The starting design is an antibody Fv set against the helices of the flagellar protein FliT from Aeribacillus.

Target: MDEVEKLLEITEELVELTKRSKDQHRDRDQVIQKIEDLLAKREELTKSMNPPFTPKEKEVGRKIIQLNQILVEQLKLIKQEIQHDIVKMKAQKEMTKKYMNSYANATIDGIFYDKKK

Starting design: VH: QVQLVESGGGVVRPGRSLRLSCAASGFTFSKYDMNWVRQAPGKGLEWVAYIDDSGSVKYYRDSVKGRFTISRDDSKNTLYLQMNSLRTEDTAVYYCARDLLELYFLQRLDELVDVWGLGTTVTVSS VL: DIVMTQSPLSLSVTPGEPASISCRSSQSPVNEYDVILVDWYLQKPGHSPQLLIYLNSNRASGVPDRFSGSGSGTEYTLKISRVEAEDVGVYYCMQEELYSNTFGQGTKLEIK

Folding the sequences together gives this model.
């Protein structure tokens, strides 16, 4: 139960952070770094979780599923915004290098790399 | 490939018993809750029974309670439905279905696909 | 048990036109985390059921975006913005509260 509640908390924070990124927060690079750190933390947590789950854990799990769908959509929008900014900054190769490293470092869920498309 | 295959259906007289089996392949069976759903000829879907991933939590529709027993053997990747004291109103196609929601909260944000078998036909008649 | 009541029970639609199917629950199918436990299935002629919508509003994989689910309280709706020939079959709402699944009666969709 403690692990499922931690997963819920991390997922809720991810949803909140991805919404703030859309609201034109001025420290976008720091927000993206926090998102990447939380995705990595979430991946580590899920590796240690195994069935069977209690009925209460399954109820929390349904909330996590609902939040995951929101998170997928928000991460997709952020990816599109980063891709758009990289295109606009072709003449500024150093900015492009920074964003390309962020793509290369995204590991949890695979959203920044798209799964085998 | 993810697959559920039902077997054990047939034609029997009222009061007799049948045991349905559902063989699972292509996924980790022990991580999922499972359901039996039936459909009488020309009728809608009717949930019959549920078993959780531990095998210890079970629920039944009222009309089969006390007559049907759901069980699972995770070492054989197989779901069972023991049907005793069969009645003519139990005549249906019986589907096994994997519960969708059990592992989605743990999964990487992958493609979500529900899994149903093709069904096995049970006919209870004089 | 929560009773799921669908309307209409039969629907005949011209291709390209919208369709709407309602489902009423005898009590709210919402858990303590405010998650709506209503799913929608389609059973095409001669096939096993397939999931269309889970947890009220989420499309299952491979389901076209012309399908949408919505609702709150005791009233839930499946909408098809533009019906196609492949959409024929029987549509079911289902509630999954406490893993005691309950289907509606079904709505048969046909092409005019």
């Amino acid at each position: 139960m403690d692990e499922v509640e931690k997963l819920l908390e991390i997922t809720e924070e991810l949803v909140e952070l991805t919404k703030r990124s859309k609201d034109q927060h001025r420290d976008r690079d720091q927000v993206i770094q926090k998102i990447e750190d939380l995705l990595a933390k979430r991946e580590e947590l899920t590796k240690s979780m195994n069935p069977p789950f209690t009925p209460k854990e399954k109820e929390v799990g349904r909330k996590i599923i609902q939040l995951n769908q929101i998170l997928v959509e928000q991460l997709k929008l952020i990816k599109q915004e980063i891709q758009h900014d990289i295109v606009k900054m072709k003449a500024q190769k150093e900015m492009t290098k920074k964003y390309m490293n962020s793509y290369a470092n995204a590991t949890i869920d695979g959203i920044f790399y798209d799964k085998k498309k | 490939q993810v697959q559920l295959v039902e077997s054990g259906g047939g034609v029997v007289r009222p009061g007799r018993s049948l045991r349905l089996s559902c063989a699972a392949s292509g996924f980790t069976f022990s991580k999922y809750d499972m359901n039996w759903v039936r459909q009488a000829p020309g009728k809608g879907l009717e949930w019959v029974a549920y078993i959780d991933d531990s095998g210890s939590v079970k629920y039944y529709r009222d009309s089969v309670k006390g007559r049907f027993t759901i069980s699972r053997d995770d070492s054989k990747n197989t779901l069972y439905l023991q049907m005793n004291s069969l009645r003519t109103e139990d005549t249906a196609v019986y589907y096994c279905a994997r519960d969708l929601l059990e592992l989605y909260f743990l999964q990487r944000l992958d493609e979500l696909v529900d899994v149903w078998g093709l069904g096995t036909t049970v006919t209870v008649s004089s | 048990d929560i009773v799921m009541t669908q309307s209409p029970l039969s629907l005949s639609v011209t291709p390209g036109e919208p369709a709407s199917i309602s489902c009423r629950s005898s009590q709210s199918p919402v858990n303590e985390y405010d998650v709506i436990l209503v799913d929608w299935y389609l059973q095409k002629p001669g096939h096993s059921p397939q999931l269309l919508i889970y947890l009220n509003s989420n499309r299952a994989s491979g389901v076209p975006d012309r399908f949408s689910g919505s609702g709150s309280g005791t009233e839930y709706t499946l909408k098809i913005s533009r019906v196609e020939a492949e959409d024929v079959g029987v549509y079911y709402c289902m509630q999954e509260e406490l893993y005691s699944n309950t289907f509606g009666q079904g709505t048969k969709l046909e092409i005019k």

Binder residues are marked VH or VL and numbered sequentially along each chain; unmarked residues are FliT's. CDR-H3 lays hydrophobic side chains around Phe53 and Ile65, VH aspartates pair with Lys58, and VL reaches from Lys56 to Gln69. All structures and binding outcomes here are computed, not measured. Each variant is compared with the parent, the best design so far, and only improvements are carried forward.

## Variant 1

What does glutamate do in place of VH Leu109, which touches Asn68, Val72 and Ile111?

Result: The modelled interface improves, and the change is kept. The glutamate has no lasting partner, but VH Tyr50 and VH Arg108 gain hydrogen bonds to Lys58 and the Thr46 backbone, respectively. The benefit is probably indirect.

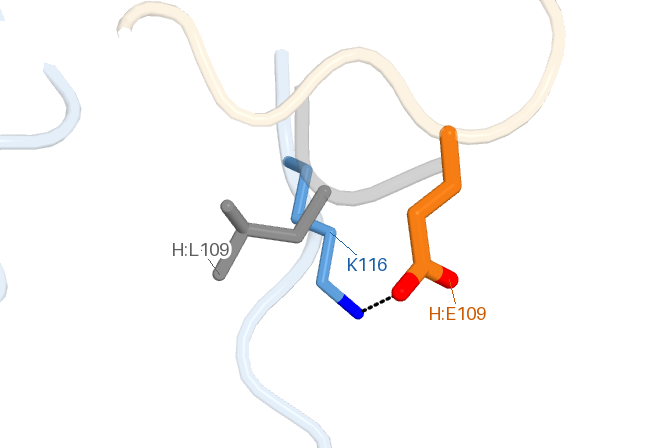
Glutamate (orange) in place of VH Leu109 (gray, from the old binder laid onto the new pose), with target Lys116 in blue. Here and below, any dashes link polar atoms that lie close in one sampled model; the text counts only contacts that most of the models share.

## Variant 2

VH Leu101 touches Arg62, and VH Glu102 touches Lys58. What follows from asparagine in place of the first and leucine in place of the second?

Result: Predicted affinity is about the same. The binder shifts, with VH Asn101 against Phe53 and VH Leu102 against Arg62 and Ile65. The new leucine may stand in for the old.

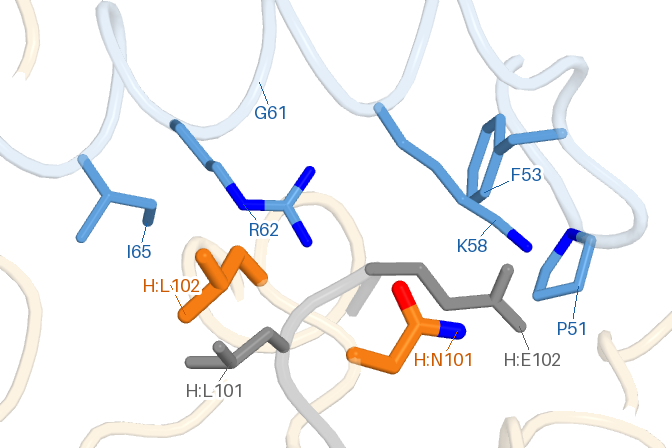
Asparagine at VH 101 and leucine at VH 102, with Phe53, Lys58, Arg62 and Ile65.

## Variant 3

VH Asp33 forms a salt bridge with Lys58, which VH Asp52 only grazes. How do glutamine and glutamate fare in their respective places?

Result: The pair is predicted to impair binding severely. VH Glu52 takes up a salt bridge and VH Gln33 hydrogen-bonds to Lys58, but VH Tyr50 loses its bond there. The exact placement of the charge seems to matter.

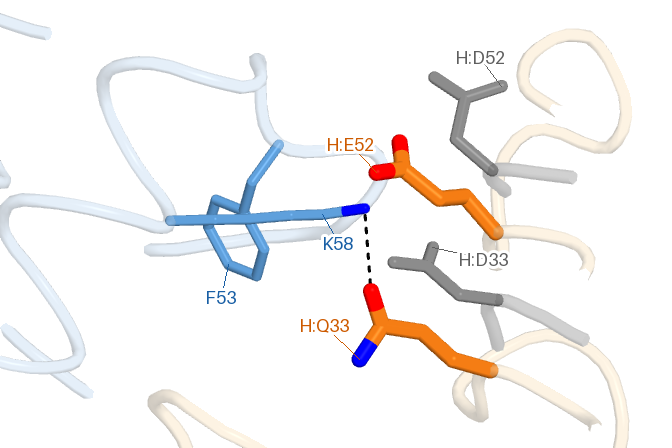
Glutamine at VH 33 and glutamate at VH 52, with Phe53 and Lys58.

## Variant 4

What about methionine in place of VH Gln107, which hydrogen-bonds to Arg42 and Asn68?

Result: The change is predicted to be harmless, without gain. Methionine rests against Leu7, Arg42 and Asn68, so packing may offset the lost bonds.

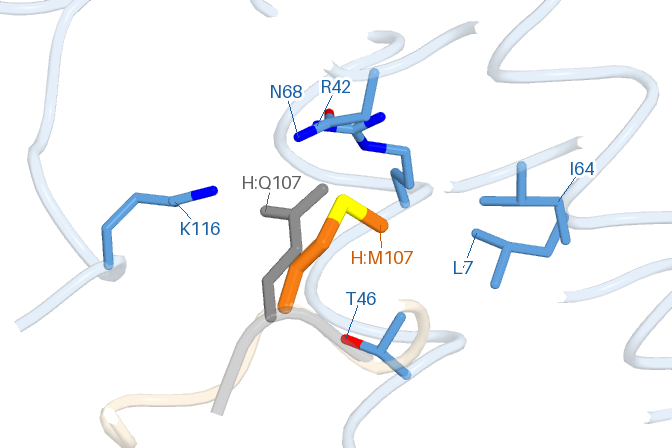
Methionine at VH 107, with Leu7, Arg42 and Asn68.

## Variant 5

What happens with phenylalanine in place of VH Leu101, which touches Arg62, and leucine in place of VH Tyr104, which touches Ile65?

Result: Together they are predicted to boost binding, and both are kept. VH Phe101 spans Lys58, Gly61, Arg62 and Ile65, while VH Leu104 still meets Ile65. The ring plausibly fills the space that glycine leaves on the helix, though neither change is tested alone.

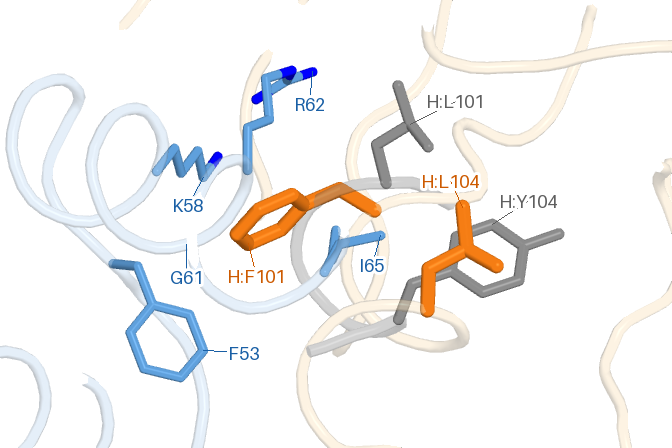
Phenylalanine at VH 101 and leucine at VH 104, with Lys58, Gly61, Arg62 and Ile65.

## Variant 6

VL Glu32 pairs with Lys56 but lies against the like-charged Glu59. How does phenylalanine fare in its place, along with glutamine in place of VH Phe101, the ring over Gly61?

Result: Predicted affinity is much lower. VH Gln101 offers only a hydrogen bond to Arg62, and VL Phe32 hardly reaches the target. Lost ring packing, the lost salt bridge or both could be responsible.

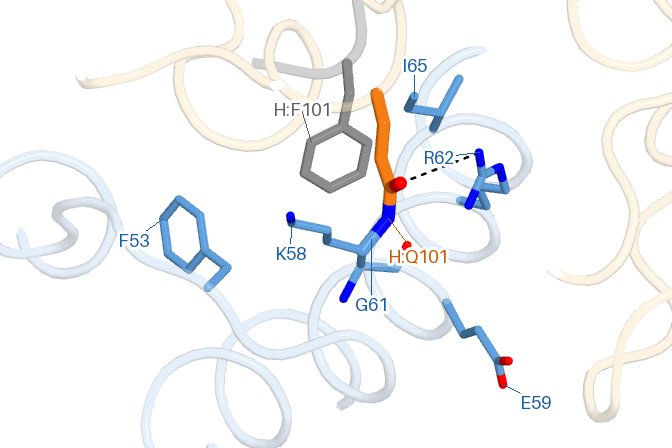
Glutamine at VH 101, with Lys58, Gly61, Arg62 and Ile65.

## Variant 7

VH Gln107 bonds to Arg42 and touches Asn68, while VL Asn31 brushes Glu59. What comes of leucine in place of the first and glutamate in place of the second?

Result: Predicted affinity is higher, making this the new parent. VH Leu107 lies against Arg42, Thr46 and Asn68, with a backbone hydrogen bond to Lys115. VL Glu31 has no stable partner, but VL Glu32 now pairs with Lys19, and VL Tyr33 reaches Val15 and Glu16. A resettled CDR-L1 may contribute, though the two changes cannot be separated.

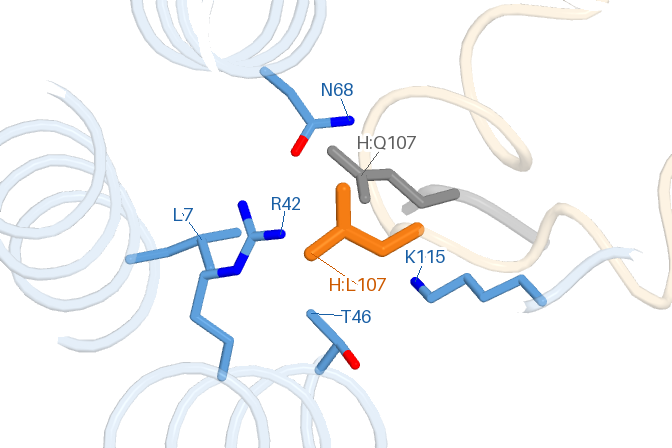
Leucine at VH 107, with Arg42, Thr46, Asn68 and Lys115.

## Variant 8

VH Phe105 sits among Val4, Leu7, Met49, Phe53, Gly61, Ile64 and Ile65. What does tryptophan do in its place?

Result: The modelled interface deteriorates sharply. Tryptophan meets the same residues, but VH Asp53 loses its bond to the Phe53 backbone and VH Leu104 leaves Ile65. The larger ring probably props the surfaces apart.

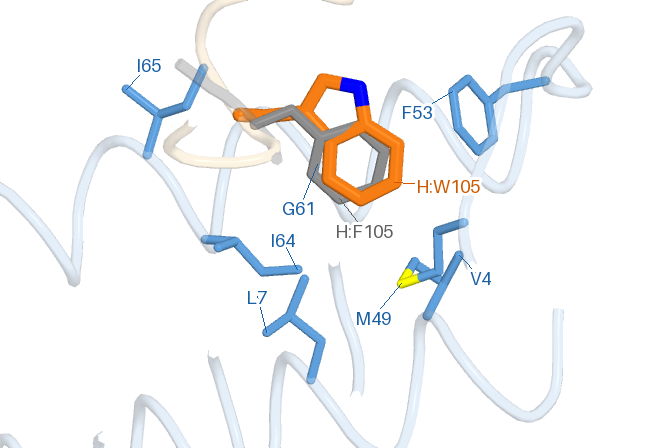
Tryptophan at VH 105, with Leu7, Met49, Phe53 and Ile64.

## Variant 9

How does the design respond to serine in place of VH Lys31, which touches Pro51, and leucine in place of VH Phe101, which reaches from Lys58 to Ile65?

Result: This is predicted to diminish binding. The serine still touches Pro51, whereas the leucine retains only Lys58, suggesting that the missing ring is the main cost.

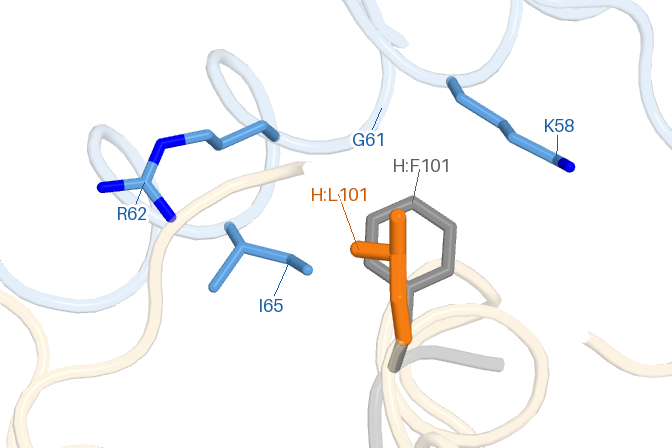
Leucine at VH 101, with Lys58, Gly61, Arg62 and Ile65.

## Variant 10

What about aspartate in place of VL Glu96, whose backbone hydrogen-bonds to Arg62?

Result: Predicted binding holds level. The bond survives, presumably because it does not depend on side-chain length.

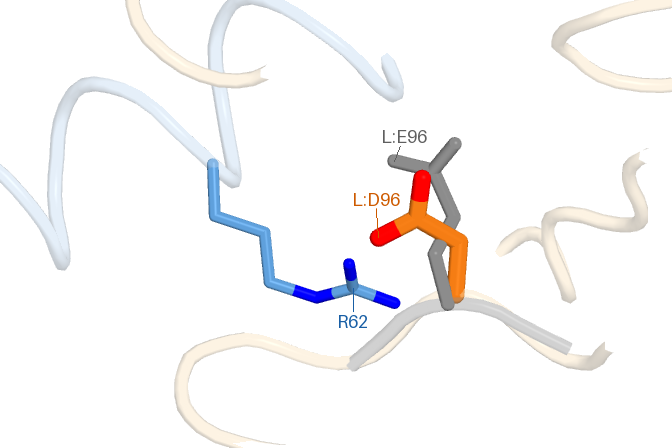
Aspartate at VL 96, with Arg62.

## Variant 11

VH Asp53 touches Pro52, bonds to the Phe53 backbone and pairs with Lys58. How does methionine fare in its place?

Result: It is predicted to be very harmful. Methionine rests on Pro51 and Pro52, and the binder shifts. It supplies neither the hydrogen bond nor the salt bridge, which likely anchor CDR-H2.

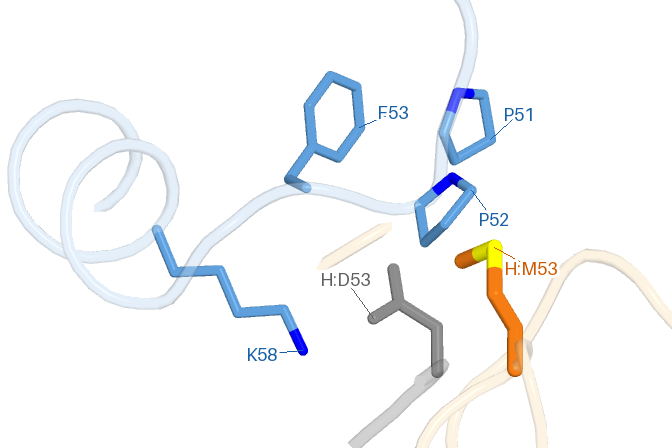
Methionine at VH 53, with Pro51, Pro52, Phe53 and Lys58.

## Variant 12

What follows from tyrosine in place of VH Asp33, a charge partner of Lys58, and tryptophan in place of VL Tyr99, which skims Pro55 and Lys58?

Result: Predicted affinity is far lower. VH Tyr33 bonds to the Phe53 backbone and both new rings touch Lys58, but that lysine loses its salt bridges to VH positions 33, 53 and 102. Aromatic packing seems a poor substitute for charge pairing here.

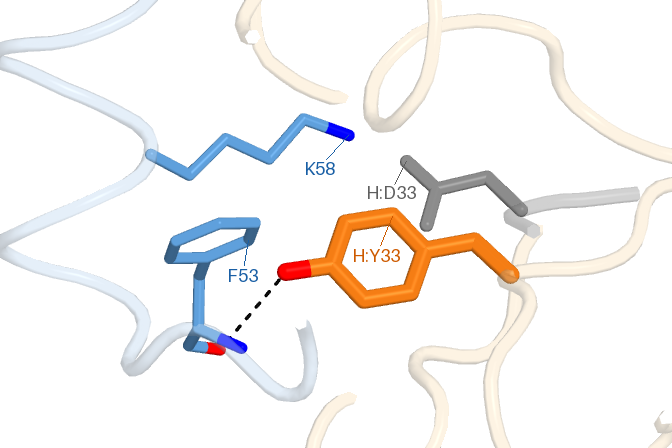
Tyrosine at VH 33, with Phe53 and Lys58.

## Variant 13

VL Tyr33 touches Val15, Leu67 and Ile70 and hydrogen-bonds to Glu16 and Lys19. What does phenylalanine do in its place?

Result: The modelled interface is about as good as before. Only the Leu67 and Ile70 contacts remain, so the hydroxyl appears dispensable, perhaps because water can satisfy its partners.

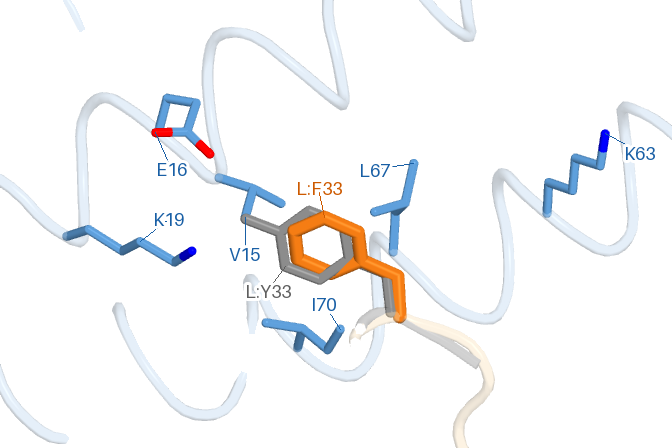
Phenylalanine at VL 33, with Glu16, Lys19, Leu67 and Ile70.

## Variant 14

VH Leu107 contacts Arg42, Thr46, Asn68 and Lys115, while VL Pro29 has no regular partner. What happens with glycine and glutamine in their respective places?

Result: Predicted affinity is essentially unchanged. Neither new residue engages FliT, and the contacts do not explain why losing the leucine is tolerated.

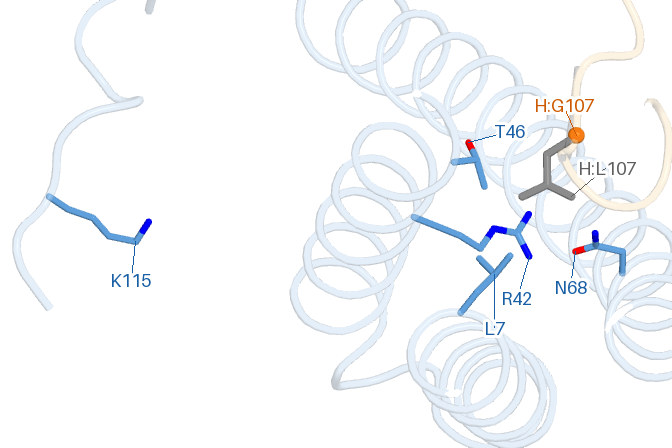
Glycine at VH 107, with Arg42, Thr46, Asn68 and Lys115.

## Variant 15

What comes of alanine in place of VL Glu97, which forms a salt bridge with Arg62, and lysine in place of VL Tyr99, which grazes Pro55 and Lys58?

Result: The changes are predicted to diminish binding greatly. Neither new residue holds a contact, and VL Glu96 loses its backbone bond to Arg62. Removing an acid and adding a base near Lys58 and Arg62 may each be costly.

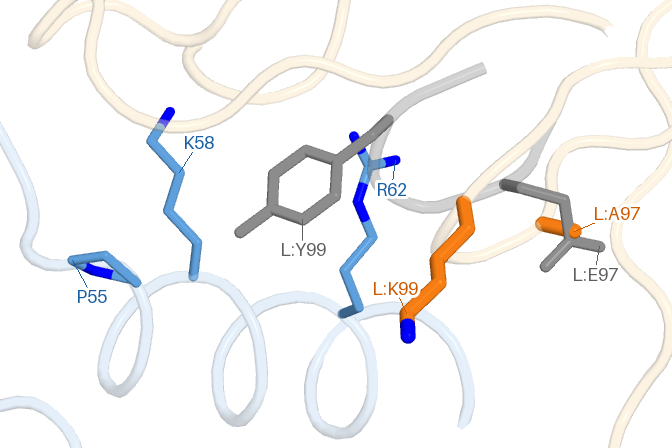
Alanine at VL 97 and lysine at VL 99, with Pro55, Lys58 and Arg62.

## Variant 16

What about tyrosine in place of VH Val57, which brushes Pro55, and leucine in place of VL Val35, which contacts Gln66 and Ile70?

Result: The pair is predicted to be neutral. VH Tyr57 settles on Pro55, while VL Leu35 keeps the backbone bond to Gln66 and trades Ile70 for Gln69. Extra bulk here seems to add little.

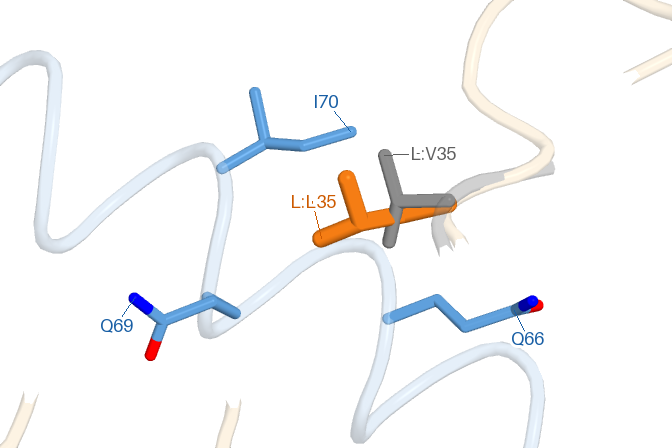
Leucine at VL 35, with Gln66, Gln69 and Ile70.

## The design and its target

The best design is variant 7, predicted to bind far better than the start, with a confidently modelled interface. It carries VH Phe101, VH Leu104, VH Leu107, VH Glu109 and VL Glu31.

Final design: VH: QVQLVESGGGVVRPGRSLRLSCAASGFTFSKYDMNWVRQAPGKGLEWVAYIDDSGSVKYYRDSVKGRFTISRDDSKNTLYLQMNSLRTEDTAVYYCARDLFELLFLLREDELVDVWGLGTTVTVSS VL: DIVMTQSPLSLSVTPGEPASISCRSSQSPVEEYDVILVDWYLQKPGHSPQLLIYLNSNRASGVPDRFSGSGSGTEYTLKISRVEAEDVGVYYCMQEELYSNTFGQGTKLEIK

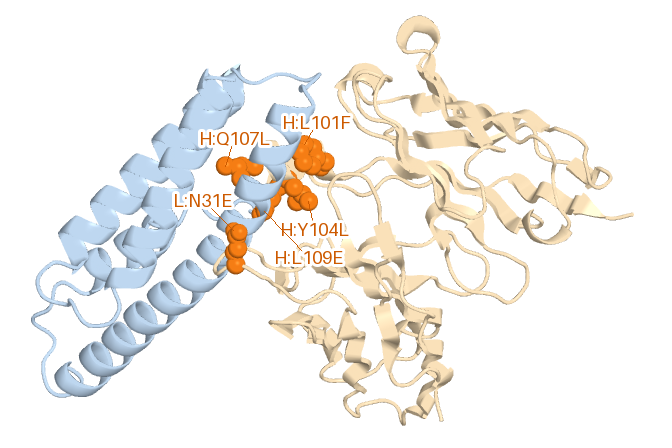
The final complex, with FliT pale blue, the binder pale orange and side chains that differ from the start as orange spheres.

The predictions favor a fitted hydrophobic center with acids beside it. Phenylalanine suits VH 105, in the pocket lined by Leu7, Met49, Phe53 and Ile64. Paired changes point to another phenylalanine at VH 101, over Gly61. Lys58 calls for aspartate at VH 53 and probably VH 33, and Arg62 probably for glutamate at VL 97. At VH 109, glutamate is preferred to leucine despite making no lasting contact.

There appears to be latitude at VH 57, VH 107, VL 33, VL 35 and VL 96. The models argue against enlarging the ring at VH 105, removing the one at VH 101, or exchanging the aspartates facing Lys58 for neutral residues, and against making CDR-L3 more positive.